Target, an addiction module toxin of the HicA family: MKLPRDLSGRQAVQGLCRDWGYRVVHQQGSHIILQTEEPKHQRLAVPDHTVLRIGTLSSILRAVSQHKGVDRDALLKTFR

Starting nanobody (VHH): DVQLVESGGGLVQPGGSLRLSCAASGRTSSLYSMGWFRQAPGKEREFIGAILLRRGIPYYALSEKGRFTISRDNSKNTLYLQMNSLRPEDTAVYYCAASKTPGLRNDSWVAYWGQGTLVTVSS

In silico complex, binder last:
């Protein structure tokens, strides 16, 4: 899977909240803190950067994919 | 106020294919996602996959290895599950499910269930 080089932290946050059951609980410095209760409690930190580094985006996708039990390609499509 | 009706279940030989349908009626505009679960006798109900209705994007359980494909017909409010290369362990009651909130992986997030359709895979 080829990751985009132009995805912002806020785009990722928007997709996660819109389609995957996360809500913003606060911002800690440069990181937006998301939380979900489904299927279990998870907190996730997303850097509020205008462009996410590829490694950071990959880590976010893996964490959400493993927690929500969905493939990463479908998840990435919802960030746009 | 939403009703889900599955159809297409039946007896199929190992290696065969089957397409399940789920017709949605009622206040379907309130739905965020629709998907499929299954339950074999004596086992917990397991998530197969779903589709995000607004985006039309399907997603599958991590354990799913590409034998099943989820699609929909927007004009008919119908969800499909195409099952290929069926095996005896796929024998289960298959349930259509829908959610009024984001996410559909866990039973507790399901707002509406169908009554189920039996798929039996046997030689």
């Amino acid at each position: 899977m080829k990751l985009p080089r132009d995805l912002s932290g806020r785009q990722a946050v928007q997709g996660l909240c819109r389609d995957w059951g996360y809500r913003v609980v606060h911002q800690q410095g440069s990181h937006i803190i998301l939380q979900t209760e489904e299927p279990k409690h998870q907190r996730l930190a997303v850097p509020d950067h205008t462009v996410l580094r590829i490694g950071t985006l990959s880590s976010i996708l893996r964490a959400v994919s493993q927690h929500k039990g969905v493939d990463r390609d479908a998840l990435l499509k919802t960030f746009r | 106020d939403v009703q889900l009706v599955e159809s297409g279940g039946g007896l199929v030989q190992p290696g065969g294919s089957l397409r399940l349908s789920c017709a949605a009626s009622g206040r379907t505009s309130s739905l965020y996602s629709m998907g499929w679960f299954r339950q074999a006798p004596g086992k917990e109900r397991e998530f197969i996959g779903a589709i995000l209705l607004r985006r039309g994007i399907p997603y599958y359980a991590l354990s799913e290895k590409g034998r099943f494909t989820i699609s929909r017909d927007n004009s008919k409010n119908t969800l499909y599950l195409q099952m290929n290369s069926l095996r005896p362990e796929d024998t289960a009651v298959y349930y259509c499910a829908a959610s009024k909130t984001p996410g559909l992986r866990n039973d507790s997030w399901v707002a509406y269930w169908g009554q189920g359709t039996l798929v039996t895979v046997s030689s």

The site spans helices and loops of the target, with a nonpolar patch (Trp20, Val70, Ala74) among charged residues (Arg18, Asp19, Glu38, Lys77). The nanobody meets it mainly through CDR2 and CDR3. Numbering is sequential along each chain and follows no antibody scheme.

All structures and binding effects here are computed, and none has been measured in a laboratory. Swaps are always in the binder, and each variant is built on and compared with the current lead, initially the starting nanobody.

## Variant 1

L52Q/Y59F has much lower predicted affinity. In the lead, binder Leu52 rests against target Asp19 and Trp20, and binder Tyr59 against target Trp20 and Val70. The variant has no reliable pose, so its contacts are unknown. A polar amide beside the tryptophan may be costly, as may the missing tyrosine hydroxyl.

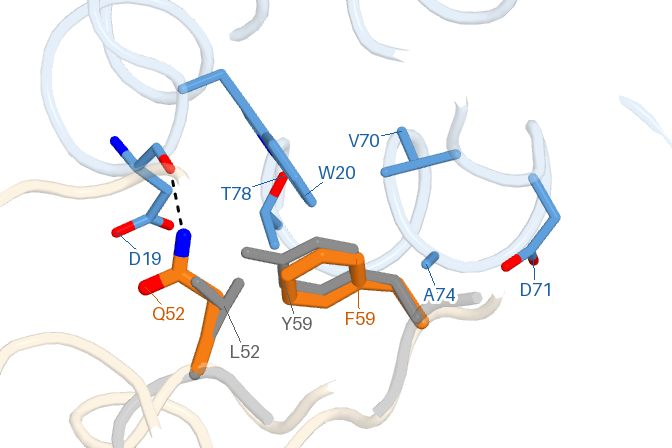
L52Q/Y59F near target Asp19, Trp20 and Val70, with old side chains gray, new ones orange and target residues blue. These views use one predicted model apiece and draw its polar contacts as dashes; a bond that most other predictions lack is treated as absent in the text.

## Variant 2

With I57Y/Y59F, predicted affinity decreases. Binder Ile57 normally lies against Ala74 and Lys77 on a target helix, where a tyrosine ring may be too bulky. The model cannot place this variant confidently, and the effect of Y59F cannot be separated out.

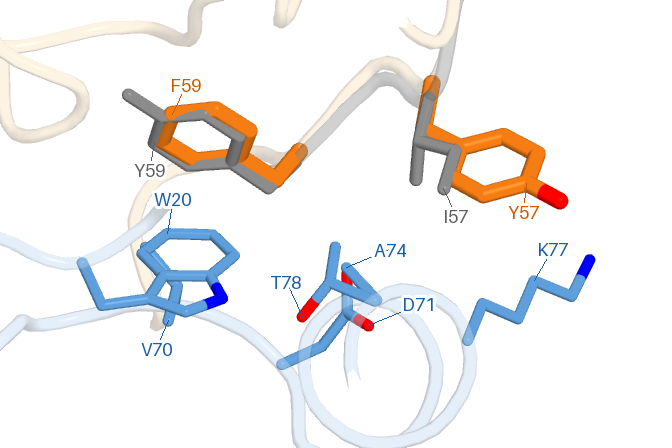
I57Y/Y59F with target Trp20, Val70, Ala74 and Lys77.

## Variant 3

R54N/I57Y is less likely to bind, by the model. Binder Arg54 forms a salt bridge with target Asp19, although it also sits near the like charge of target Arg18. Neutral asparagine would remove both attraction and repulsion, while Tyr57 again adds bulk. No dependable pose shows which matters.

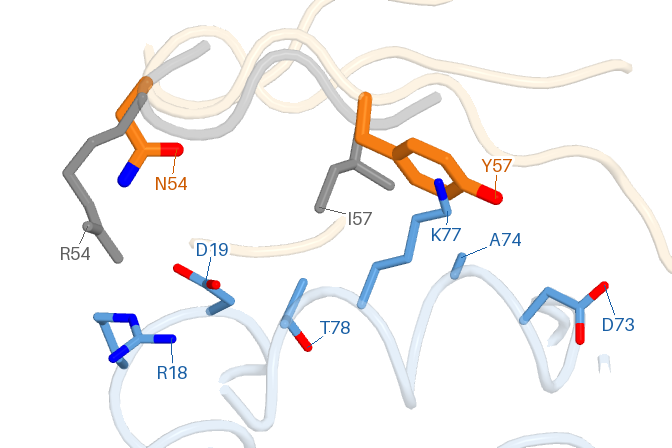
R54N/I57Y beside target Arg18, Asp19, Ala74 and Lys77.

## Variant 4

L52G/R54P brings a large predicted loss. Glycine removes the side chain that covers target Asp19 and Trp20, and proline cannot form the salt bridge to Asp19. Both may also reshape CDR2, though the bound geometry is unresolved.

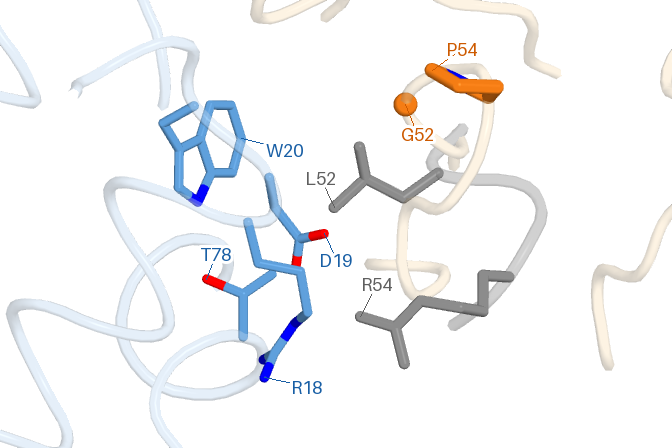
L52G/R54P with target Arg18, Asp19 and Trp20.

## Variant 5

Predicted affinity decreases sharply with Y59R/N106H. Arginine would put a charge where the binder's tyrosine meets nonpolar target Trp20 and Val70, plausibly a poor match. Binder Asn106 only grazes target Pro39, but its swap may contribute too. The variant's placement is uncertain.

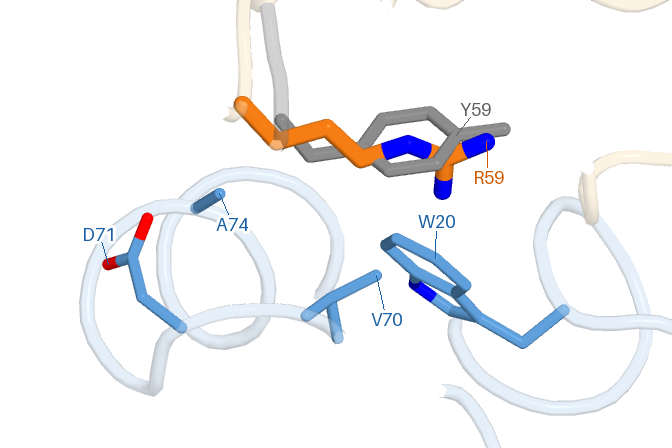
Y59R near target Trp20, Val70 and Asp71.

## Variant 6

P58L/N106D gives a predicted loss. Binder Pro58 and Asn106 make only marginal contact with target Ala74 and Pro39, respectively, and the variant finds no convincing pose. The contacts do not explain this result.

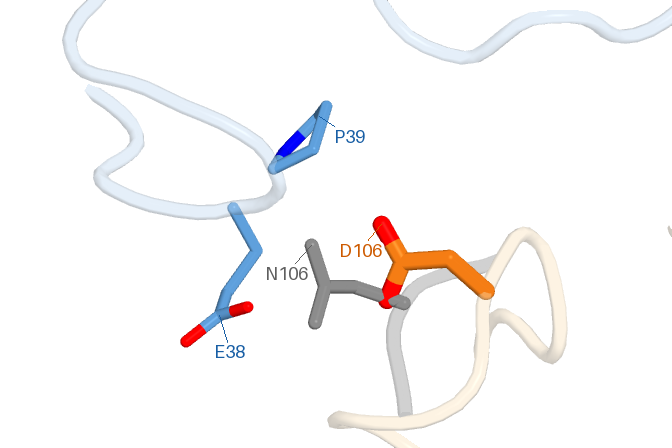
N106D beside target Glu38 and Pro39.

## Variant 7

By the model, R55H/Y59K is far less likely to bind. Binder Arg55 pairs with target Asp19 and hydrogen-bonds to the backbone of target Lys77, and histidine may be too short to do either. Lysine at 59 would bring charge to the nonpolar patch. Neither idea can be checked against a reliable structure.

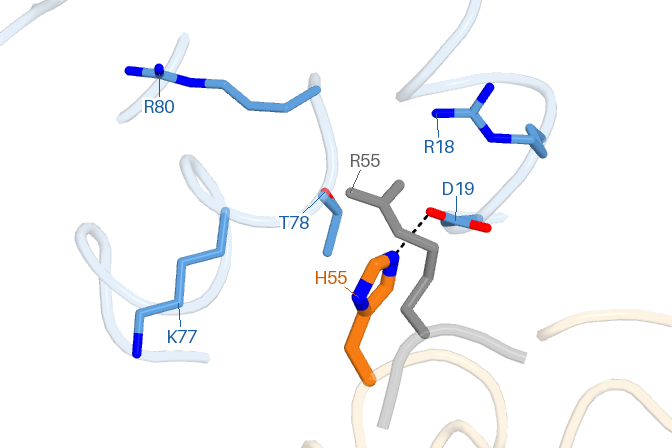
R55H with target Arg18, Asp19 and Lys77.

## Variant 8

For Y59T/N106I, predicted affinity is lower. Threonine is probably too small to cover target Trp20 and Val70 as tyrosine does, while isoleucine replaces a polar group near target Pro39. The new contacts remain undetermined.

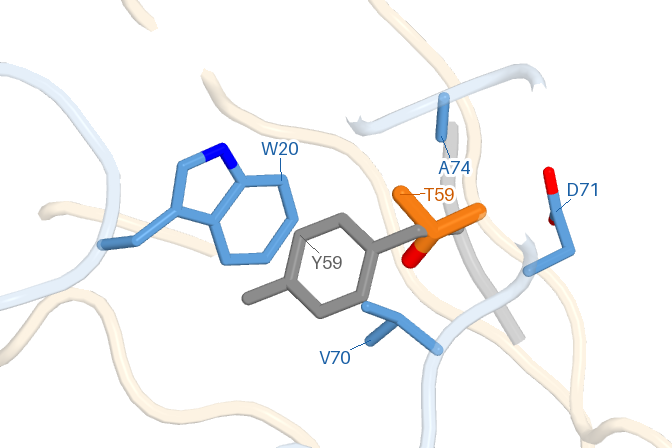
Y59T near target Trp20, Val70 and Ala74.

## Variant 9

L52H/R54Y lowers predicted affinity greatly. Two rings replace the binder's leucine on target Trp20 and one of its salt bridges to target Asp19. Crowding and lost charge pairing are plausible causes, but the model settles on no clear arrangement.

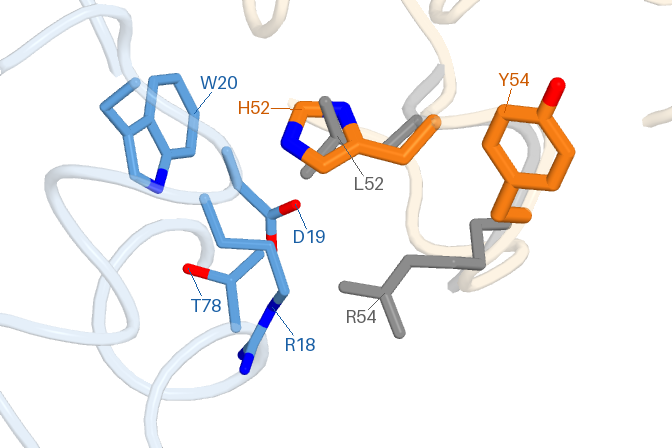
L52H/R54Y beside target Arg18, Asp19 and Trp20.

## Variant 10

Y32V/Y59I is a predicted loss. Binder Tyr32, in CDR1, only brushes target Arg18, whereas Tyr59 sits on the target's nonpolar patch. Smaller, branched side chains may fail to fill the space the rings leave, though no trustworthy pose confirms this.

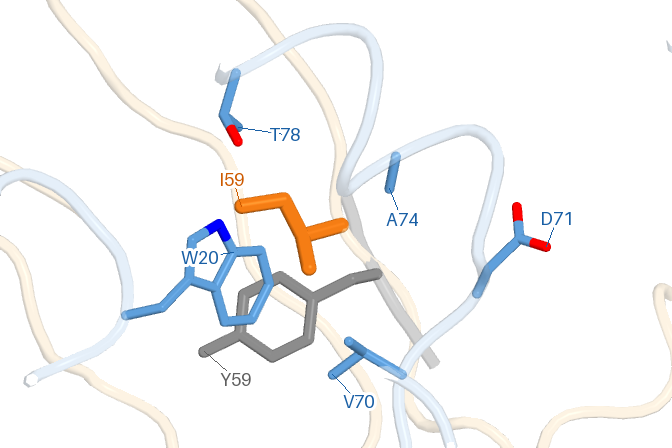
Y59I with target Trp20, Val70 and Ala74.

## Variant 11

Predicted affinity decreases with I57Y/W109H. Binder Trp109 lies against target Glu38 and hydrogen-bonds to it. Histidine offers less surface and may miss that bond, and Tyr57 may again crowd the target helix. How this variant would dock is unclear.

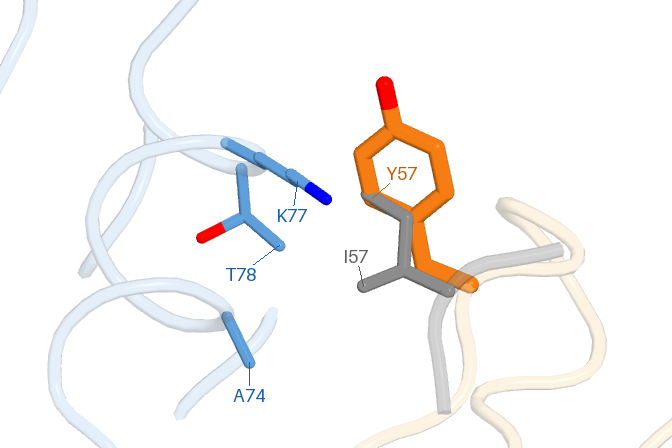
I57Y near target Ala74, Lys77 and Thr78.

## Variant 12

R55Y/N106R is much less likely to bind, by the model. Tyrosine cannot reproduce the binder's Arg55 salt bridge to target Asp19, and arginine adds bulk and charge near target Pro39. With no firm pose, either swap could be responsible.

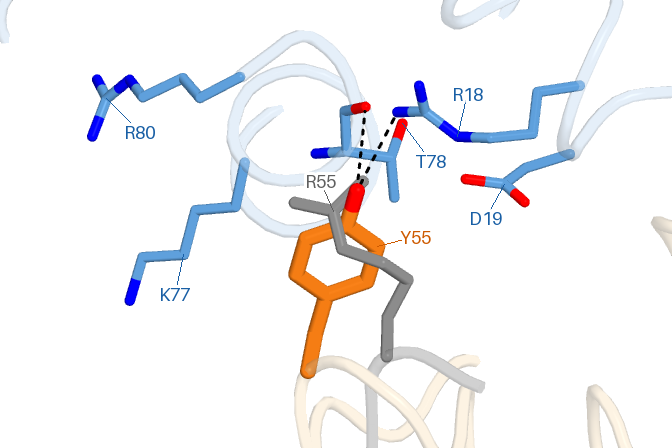
R55Y with target Arg18, Asp19 and Lys77.

## Variant 13

P102V/R105L has much higher predicted affinity and becomes the current lead, so both swaps carry forward. Binder Arg105 lay on target Gly69, whereas Leu105 nestles against target Trp20, Lys68 and Val70. Leucine plausibly suits that surface better, since even lysine offers a hydrocarbon stem. Binder Val102 gives up proline's packing on target Asp19 and Trp20 and only skims the surface.

Elsewhere, binder Tyr32 gains a hydrogen bond to target Asp19, and binder Gly103 bonds to the same residue, backbone to backbone. The backbone of binder Tyr60 bonds to target Asp71. In exchange, binder Leu52 leaves target Trp20, binder Ile57 leaves target Ala74, and binder Arg55 loses its salt bridge. The interface appears to resettle, and neither swap can be credited alone.

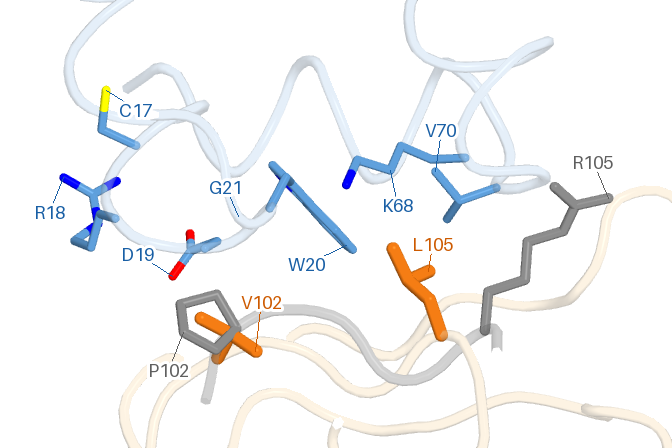
P102V/R105L among target Asp19, Trp20, Lys68 and Val70.

## Variant 14

R55S/T101S leaves predicted affinity about unchanged and is not kept. In the current lead, binder Arg55 hydrogen-bonds to the backbones of target Lys77 and Arg80, while Ser55 makes no lasting contact. Relief of repulsion from target Arg18 may offset the lost bonds. Binder residue 101 only grazes Arg18 as either threonine or serine.

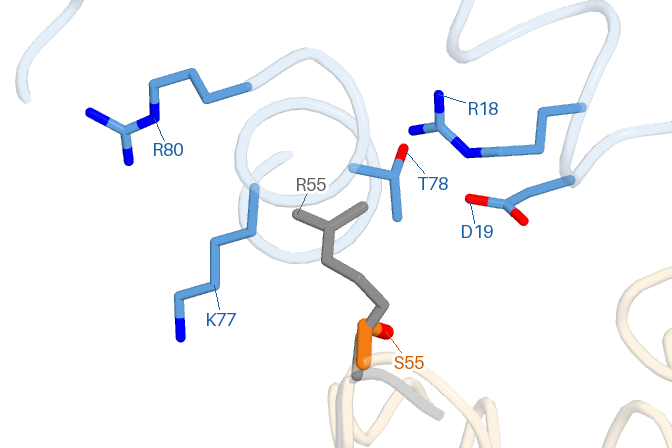
R55S near target Arg18, Lys77 and Arg80.

## Variant 15

Y32S/G103F produces a large predicted loss. In the lead, binder Tyr32 hydrogen-bonds to target Asp19 and the backbone of target Arg18, and serine is probably too short to reach them. Phenylalanine may block the close approach that lets binder Gly103 bond to the Asp19 backbone. The variant has no reliable pose of its own.

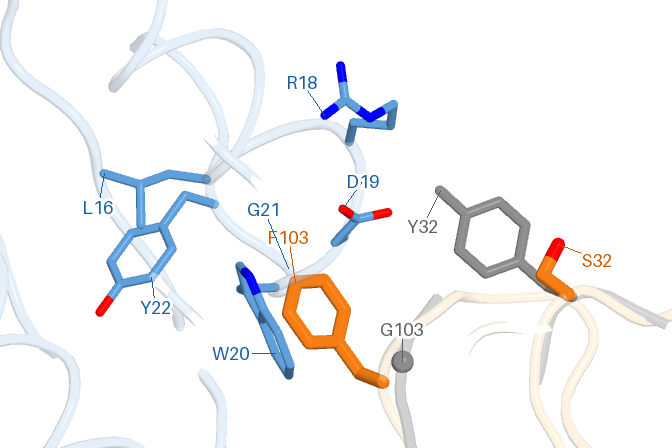
Y32S/G103F laid onto the earlier design's pose, with target Arg18, Asp19 and Trp20.

## Variant 16

With Y32H/T101S, predicted affinity increases, and both swaps join the current lead. Binder His32 keeps a hydrogen bond to target Asp19 and now rests against target Arg18 instead of bonding to its backbone. Binder Ser101 stays in marginal contact with Arg18, and framework Leu62 gains packing on target Asp71.

The compact polar ring may fit this spot better than tyrosine. T101S also appears in the neutral variant 14, which hints that histidine matters more, but neither swap is tested alone.

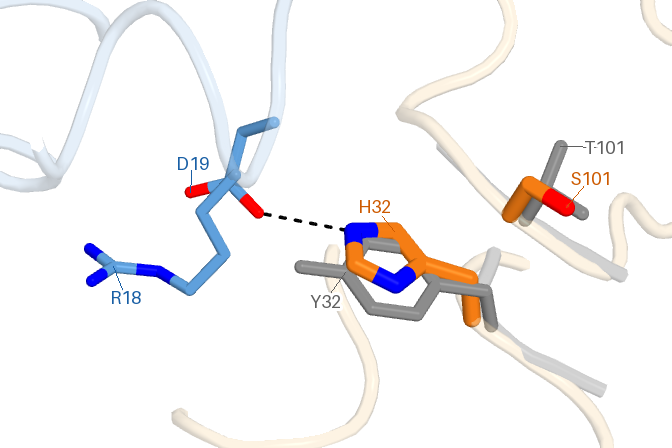
Y32H/T101S beside target Arg18 and Asp19.

## Variant 17

Predicted affinity is far lower for L52H/I57Y. In the lead, binder Leu52 contacts target Asp19, and binder Ile57 fits against target Ala74, Lys77 and Thr78. The variant cannot be placed with confidence, but the loss agrees with earlier hints that rings fit poorly at these aliphatic positions.

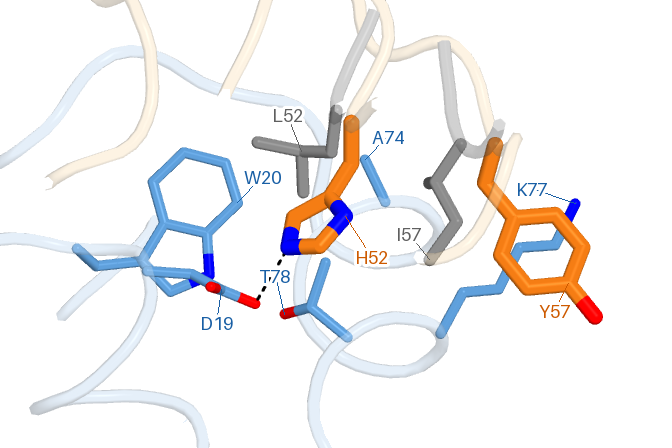
L52H/I57Y with target Asp19, Ala74, Lys77 and Thr78.

## Variant 18

I57L/Y59L is far less likely to bind, by the model. Both positions remain hydrophobic, yet no clear pose emerges. Shape probably matters too: leucine branches differently from isoleucine against the target helix, and lacks tyrosine's flat ring for target Trp20 and Val70.

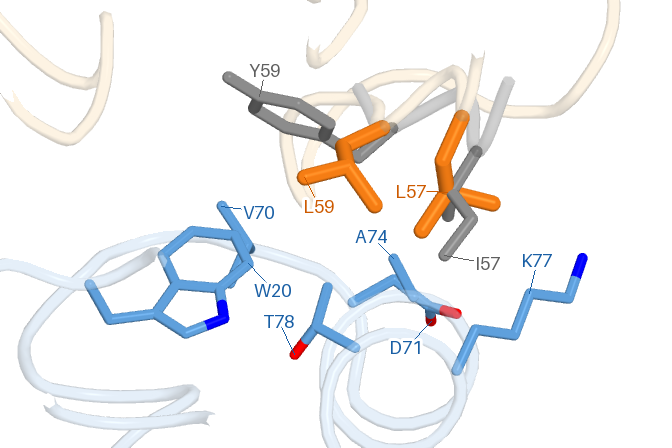
I57L/Y59L near target Trp20, Val70, Ala74 and Lys77.

## The resulting design

The best design overall is variant 16, which carries Y32H/T101S/P102V/R105L: DVQLVESGGGLVQPGGSLRLSCAASGRTSSLHSMGWFRQAPGKEREFIGAILLRRGIPYYALSEKGRFTISRDNSKNTLYLQMNSLRPEDTAVYYCAASKSVGLLNDSWVAYWGQGTLVTVSS

Its predicted affinity is much higher than that of the starting nanobody, and its interface is modelled with moderate confidence.

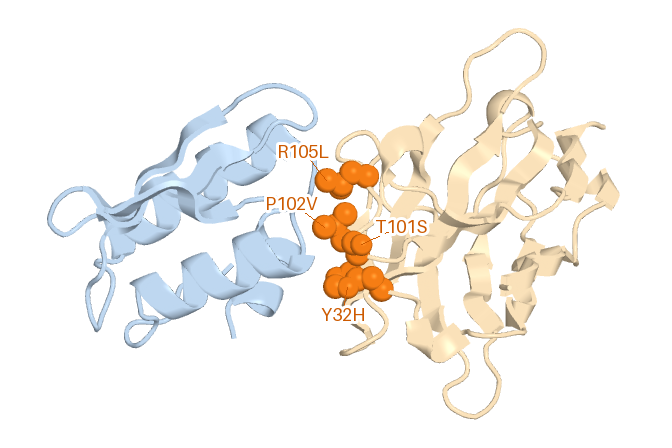
The whole final complex, with the target pale blue, the binder pale orange and the side chains that differ from the start as orange spheres.

## What this target wants

The predictions favor nonpolar cover around target Trp20, Lys68 and Val70, supplied by binder Tyr59 and Leu105, the latter introduced together with Val102. Around target Asp19 they favor a hydrogen-bonding ring at binder position 32, leucine at 52 and glycine at 103 for a backbone bond. Binder Ile57 fits the target helix from Ala74 to Thr78, and binder Leu62 covers the target loop from Gly69 to Asp71. At target Glu38, binder Ser108 supplies a hydrogen bond and Trp109 the packing.

The predictions disfavor the tested replacements for binder Leu52, Ile57 and Tyr59, even conservative ones, as well as a small residue at 32 combined with a bulky one at 103. These swaps all come in pairs, so their individual costs are inferred. Salt bridges look less important, since the final interface has none and binder Arg55 can give way to serine alongside T101S with little predicted change. Overall, the model prefers well-shaped nonpolar packing, flanked by hydrogen bonds to target Asp19.